Tuning a minibinder against Vibrio VirK

The target is the VirK protein from Vibrio.

Target sequence: MVMKRLVVLWGGGVAMMSTFAITDISPRKVFECSVNQTMNFSIFIEQGKGELIFNKSIANKSPVLQRVKHRDYRVEHYHRALVDEKSLEFSIGERDILISEYFSEEFNEVEKVLSITLRQSGQTQYFECEEGSTSNLTSLFQKTSD

Starting binder sequence: NDEEDIEKYQEVLEWLKEQLEEIFSENKDFKNEEDIEEKKHNVKKIIKKMLRKSFLPRRTRHEFIDKLFEYVDEKIDEIKEKFEEEQ

Predicted starting complex, target first:
């Protein structure tokens, strides 16, 4: 008798399979940093839960994706007359990661620097992102009450 | 961490003291006040770059930069005053 129901599939089963996965909203990219011709870092924010997806890609290797819960990453916006910096900080395991969008007009020079800094076991690696890199960290400071 | 932050600040401060000593000992090579201002700006740009390469909390980094810039301004003003007195 029932088996038919399995149908059951339940219908519900069917419903689950057929529609809701299609309507899932893709994660939104908020940062992409190209470092030399072989390394790329990108960060996405998943809609709904607001989780951060950190992706490290090295040429000829499988990309590594890691998730950070909303409560486990922090953003900061520093603004003074000639300097504006937006940053995003989180940890994955024992590795600390700091993302920065830096803008300065000091000394009559316009300076725009996207960077990623990695710290693990007391060692710090700093990478300035190459041309073509992008940042939408501003979107992390917008109200979500729309 | 705080200890790593302090070590980075001390590293930059020590470098800065060495640069200012070099500038003071090279006084007689200055052509004018414009040359002194150029050296001041170059030192400040290097300070920014050194502190940018650290895992400092951003507010802390900006506070360190402000303190170091104040120190540079004070020392360069001393150099300018001596330069004018020797003219």

Every structure and every effect on binding described here comes from computation rather than measurement.

Problem, round 1: The binder's Lys48, in helix 2, hydrogen-bonds to target Tyr102 and Ser104 and forms salt bridges with Glu106 and Glu111. Its loop residue Phe55 rests on target Glu89, Asp96, Ile97, Leu98, Thr117 and Arg119. What do K48R and F55L do together?

Solution: They are predicted to impair binding and are dropped. Arginine keeps lysine's partners and adds target Phe107, but leucine reaches only Arg119 and Thr124. Lost aromatic packing is a plausible cause, though neither mutation is tested alone.

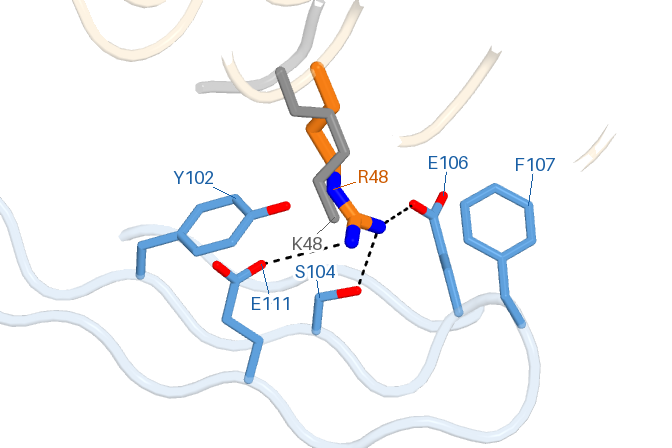
K48R near target Tyr102, Ser104, Glu106 and Glu111, with the old side chain gray, the new one orange and target residues blue. Only one of the repeated predictions is pictured each time, with dashes for its possible hydrogen bonds; the discussion ignores those that don't recur across predictions.

Problem, round 2: Binder Arg52, in helix 2, pairs with target Glu111 and Glu128 and touches Val113 and Tyr126. What if R52K accompanies the loop mutation F55L?

Solution: Predicted binding is impaired, so the starting design stays. Lysine retains only target Glu111, and leucine merely grazes Arg119, suggesting again that the loop needs a larger side chain.

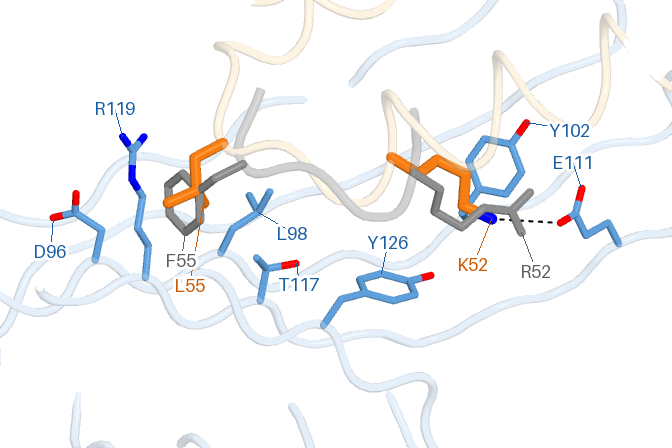
R52K and F55L with target Leu98, Glu111, Arg119 and Tyr126.

Problem, round 3: Binder Arg59, in helix 3, forms a salt bridge with target Glu76. How does R59F fare alongside K48F, which replaces the lysine bonded to target Tyr102, Ser104, Glu106 and Glu111?

Solution: The pair is predicted to impair binding severely and is discarded. The binder cannot be placed reliably, so its new contacts are unknown. Phenylalanine's inability to make the original polar bonds may be responsible.

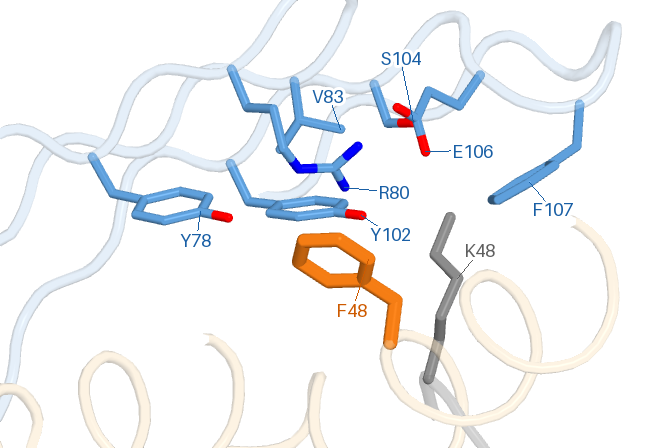
K48F with target Tyr102, Ser104, Glu106 and Phe107.

Problem, round 4: Binder Arg58, in helix 3, lies against target Glu85 and Ser87, pairing with the glutamate's charge. What comes of combining R58Y with F55L in the loop?

Solution: This is predicted to impair binding and is not kept. Tyrosine touches target Glu85, Ser87 and Leu98 without a salt bridge, leucine meets only Thr124, and binder Arg52 loses target Glu128. Reduced loop packing may again contribute.

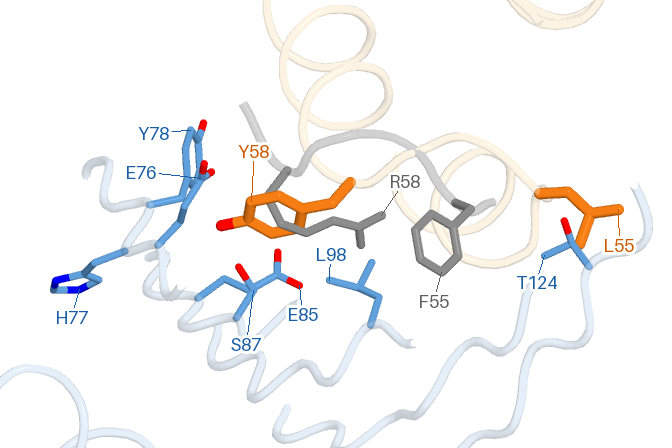
R58Y and F55L with target Glu85, Ser87, Leu98 and Thr124.

Problem, round 5: Binder Lys45, in helix 2, leans on target Phe107 and pairs with Glu109. What does reversing its charge with K45D do?

Solution: Modelled binding is greatly impaired, and lysine stays. Aspartate makes no lasting contact, and binder Lys48 loses its hydrogen bonds to target Tyr102 and Ser104. Repulsion from the target's acidic loop probably unsettles the region.

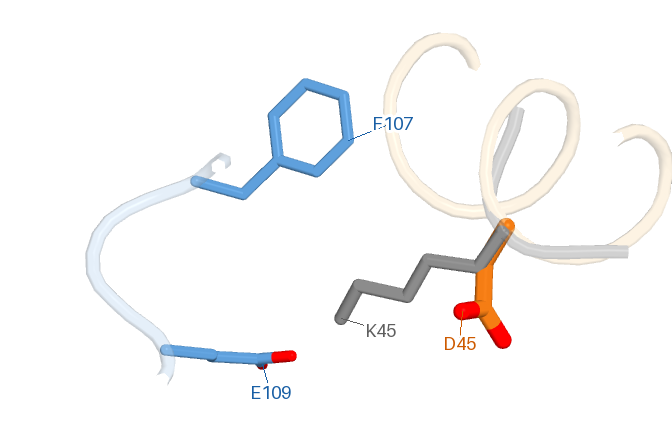
K45D beside target Phe107 and Glu109.

Problem, round 6: The binder's terminal Asn1 only brushes target Arg119. Does N1R matter?

Solution: Predicted binding is essentially unchanged, and the mutation is left out. It brings a like charge near target Arg119, which a flexible chain end can perhaps tolerate.

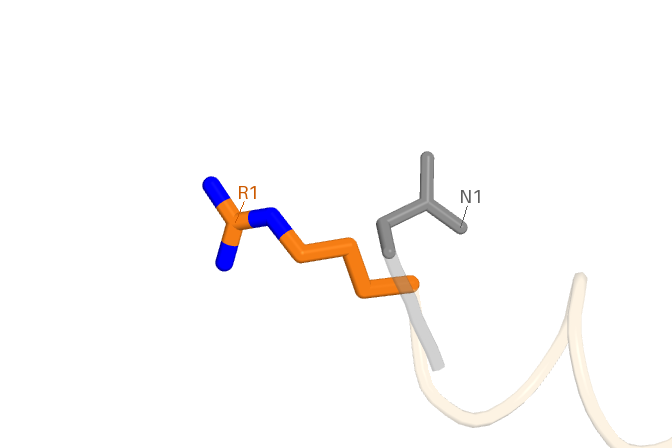
N1R, with no target residue close enough to draw.

Problem, round 7: Binder Arg52 bridges target Glu111 and Glu128, while its helix 2 neighbor Lys53 rests on target Tyr126. What follows from R52D with K53F?

Solution: They are predicted to impair binding sharply and are rejected. No dependable model of the complex emerges. Aspartate facing two glutamates may be repelled, but its effect cannot be separated from the phenylalanine's.

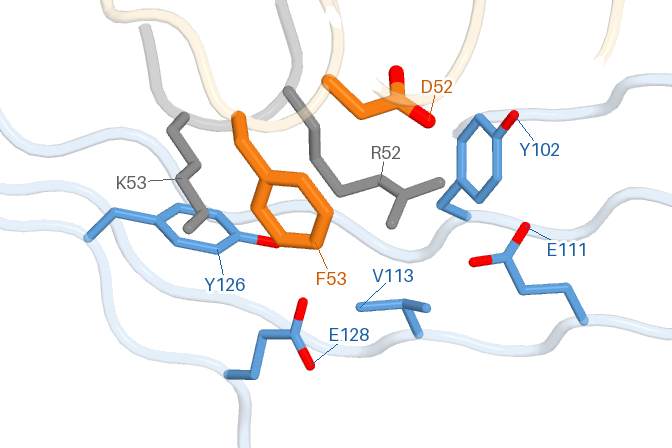
R52D and K53F with target Glu111, Tyr126 and Glu128.

Problem, round 8: Binder His62, in helix 3, touches target Tyr78 and hydrogen-bonds to Glu85. How does H62Y compare?

Solution: It is predicted to improve binding and becomes the best design so far. Tyrosine keeps both interactions and extends to target Arg80 and Val83. Its larger ring likely covers more of this surface while still offering a hydrogen-bonding group.

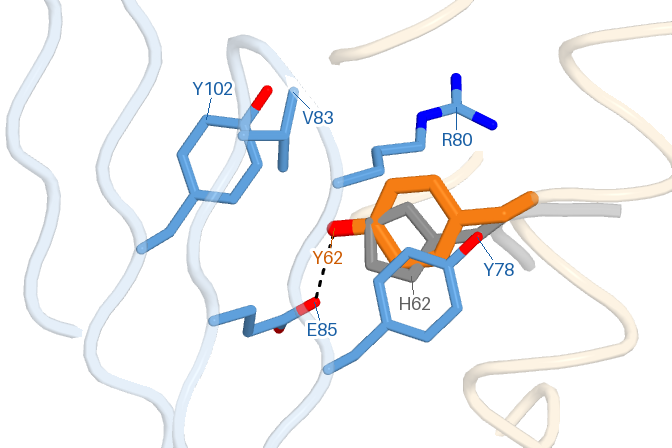
H62Y among target Tyr78, Arg80, Val83 and Glu85.

Problem, round 9: With Tyr62 in place, binder Arg52 contacts target Tyr102, Glu111 and Glu128, and binder Phe55 covers the patch around target Leu98. How do R52K and F55L fare here?

Solution: Predicted binding is heavily impaired, so both are dropped. Lysine loses target Glu128, and leucine touches only Thr124. The binder's new tyrosine apparently cannot make up for these losses.

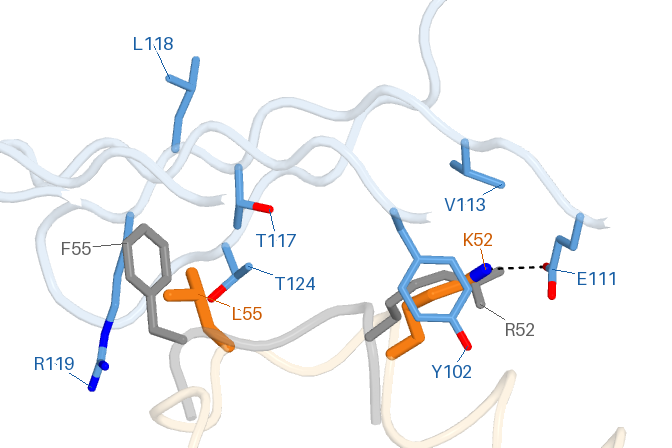
R52K and F55L with target Tyr102, Glu111, Arg119 and Thr124.

Problem, round 10: Binder Lys45 still contacts target Phe107 and Glu109. What about K45R?

Solution: Computed binding holds steady, and lysine is retained. Arginine preserves the Phe107 packing and Glu109 salt bridge and hydrogen-bonds to the backbone of target Phe107, an extra bond that brings no evident benefit.

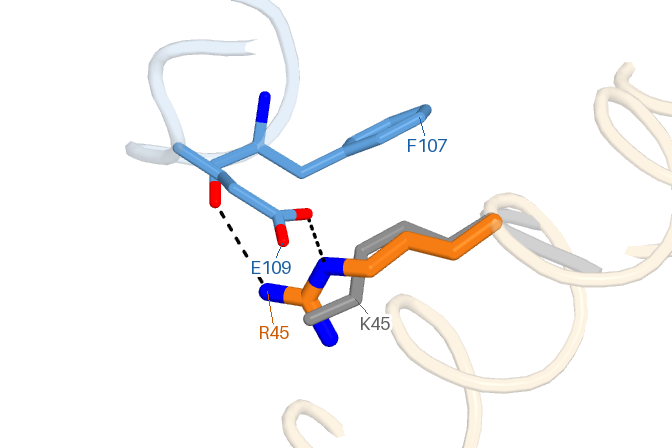
K45R beside target Phe107 and Glu109.

Problem, round 11: Binder His41, in helix 2, touches target Phe107. Binder Arg58 now lies against target Glu76, Glu85 and Leu98, keeping its salt bridge to Glu85. What do H41N and R58L do?

Solution: Together they are predicted to improve binding, joining H62Y in the best design so far. Asparagine still touches target Phe107. Leucine nestles against target Glu76, Tyr78, Glu85, Lys86 and Ser87, and binder residues 58 and 59 make backbone hydrogen bonds with Glu76. A closer fit against these strands may explain the gain, though neither mutation can be credited alone.

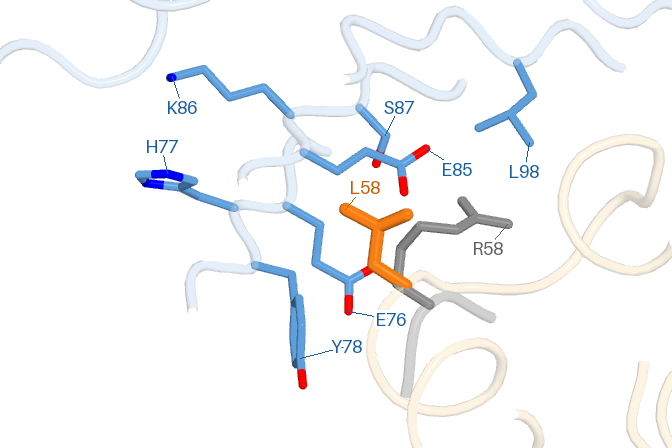
R58L with target Glu76, Tyr78, Glu85, Lys86 and Ser87.

Problem, round 12: Binder Leu58 occupies that strand surface, and binder Arg52 contacts target Tyr102, Glu111 and Glu128. What is the effect of R52L with L58I?

Solution: Little change in binding is predicted, and neither is adopted. Leucine keeps only target Tyr102, isoleucine keeps Glu76, Tyr78 and Glu85, and both backbone bonds to Glu76 disappear. The contacts do not explain this tolerance, which suggests that the lost salt bridges and backbone bonds are dispensable here.

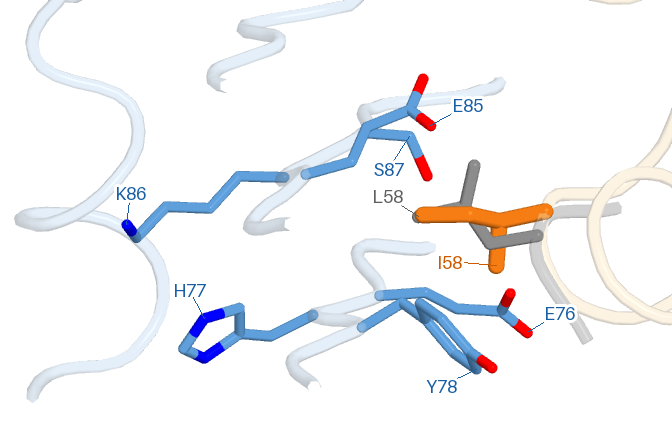
L58I with target Glu76, Tyr78 and Glu85.

Problem, round 13: Binder Ile47, in helix 2, has no persistent contact with the target. Does I47V make a difference?

Solution: Predicted binding stays level, so isoleucine remains. Valine also makes no stable contact, presumably leaving the interface undisturbed.

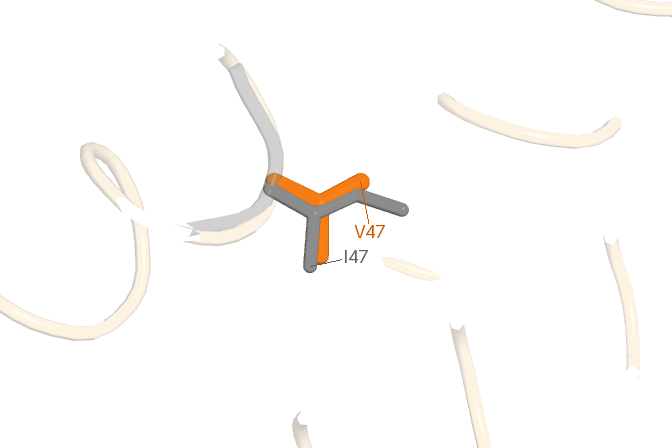
I47V, with no target residue near enough to show.

Problem, round 14: Binder Lys53 sits against target Tyr126. How does K53R perform?

Solution: Binding is expected to be about the same, and the mutation is set aside. Arginine also rests on target Tyr126, so either long, positive side chain seems to serve.

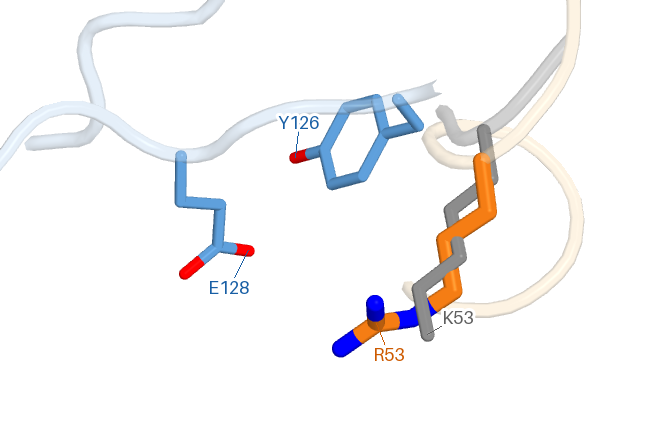
K53R near target Tyr126 and Glu128.

Problem, round 15: Binder Lys45 touches target Phe107 and pairs with Glu109. What happens when K45P puts proline into helix 2?

Solution: Predicted binding hardly moves, and lysine stays. Proline keeps target Phe107 but loses the salt bridge, while binder Asn41 loses its Phe107 contact. Given K45D, avoiding negative charge here seems to matter more than supplying positive charge.

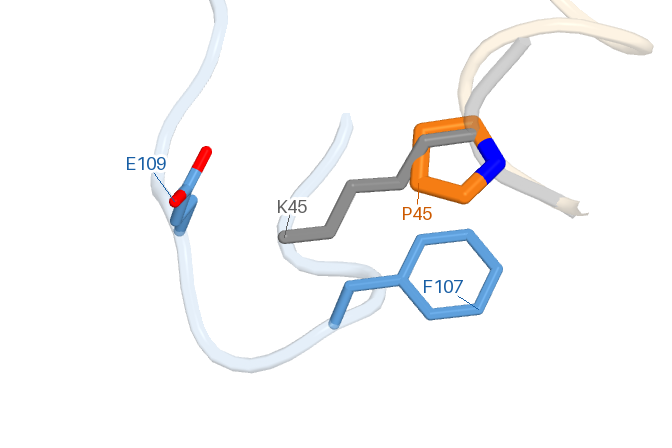
K45P beside target Phe107 and Glu109.

Problem, round 16: Binder Phe55 covers target Glu89, Asp96 to Leu98 and Thr117 to Arg119, while binder Arg59 has a backbone hydrogen bond with target Glu76. What do F55W and R59N bring?

Solution: They leave predicted binding much as it is and are not carried forward. Tryptophan covers the same patch and hydrogen-bonds to target Glu89, whereas asparagine only skims Glu76 and Tyr78. Either large aromatic ring appears to suit the binder's loop.

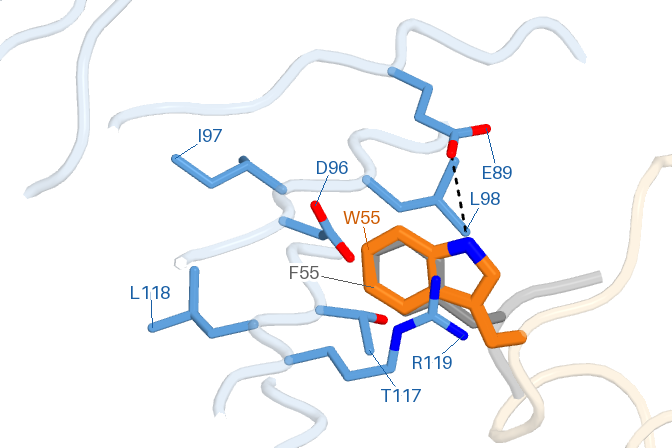
F55W with target Glu89, Leu98, Thr117 and Arg119.

The best design overall comes from round 11. Its mutations, H41N, R58L and H62Y, are together predicted to improve binding greatly over the start.

Final binder sequence: NDEEDIEKYQEVLEWLKEQLEEIFSENKDFKNEEDIEEKKNNVKKIIKKMLRKSFLPLRTRYEFIDKLFEYVDEKIDEIKEKFEEEQ

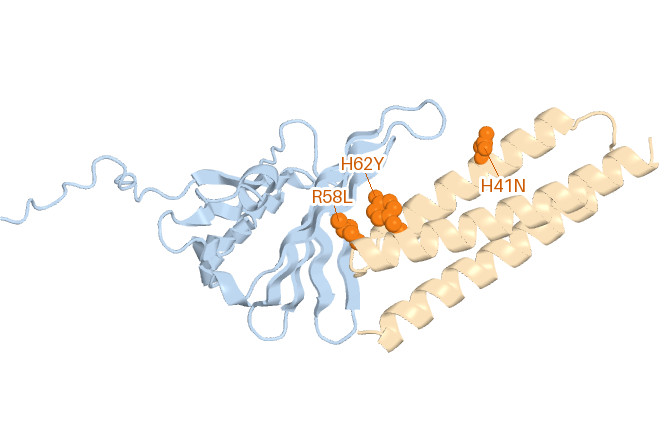
The final complex, with the target pale blue, the binder pale orange and the side chains that differ from the start as orange spheres.

Against VirK, the predictions favor broad packing on the target's strands: a large aromatic at binder position 55 over target Leu98 and Thr117, tyrosine at 62 by target Tyr78 and Glu85, and a branched hydrophobic residue at 58, tested only alongside Asn41. They also favor keeping binder Lys48 among its polar partners, with nearby side chains resting on target Phe107. Binder positions 45, 52 and 59 can tolerate certain uncharged replacements. The predictions argue against aspartate at 45 and, on the evidence of paired mutations only, against leucine at 55, phenylalanine at 48 and 59, and aspartate at 52 with phenylalanine at 53.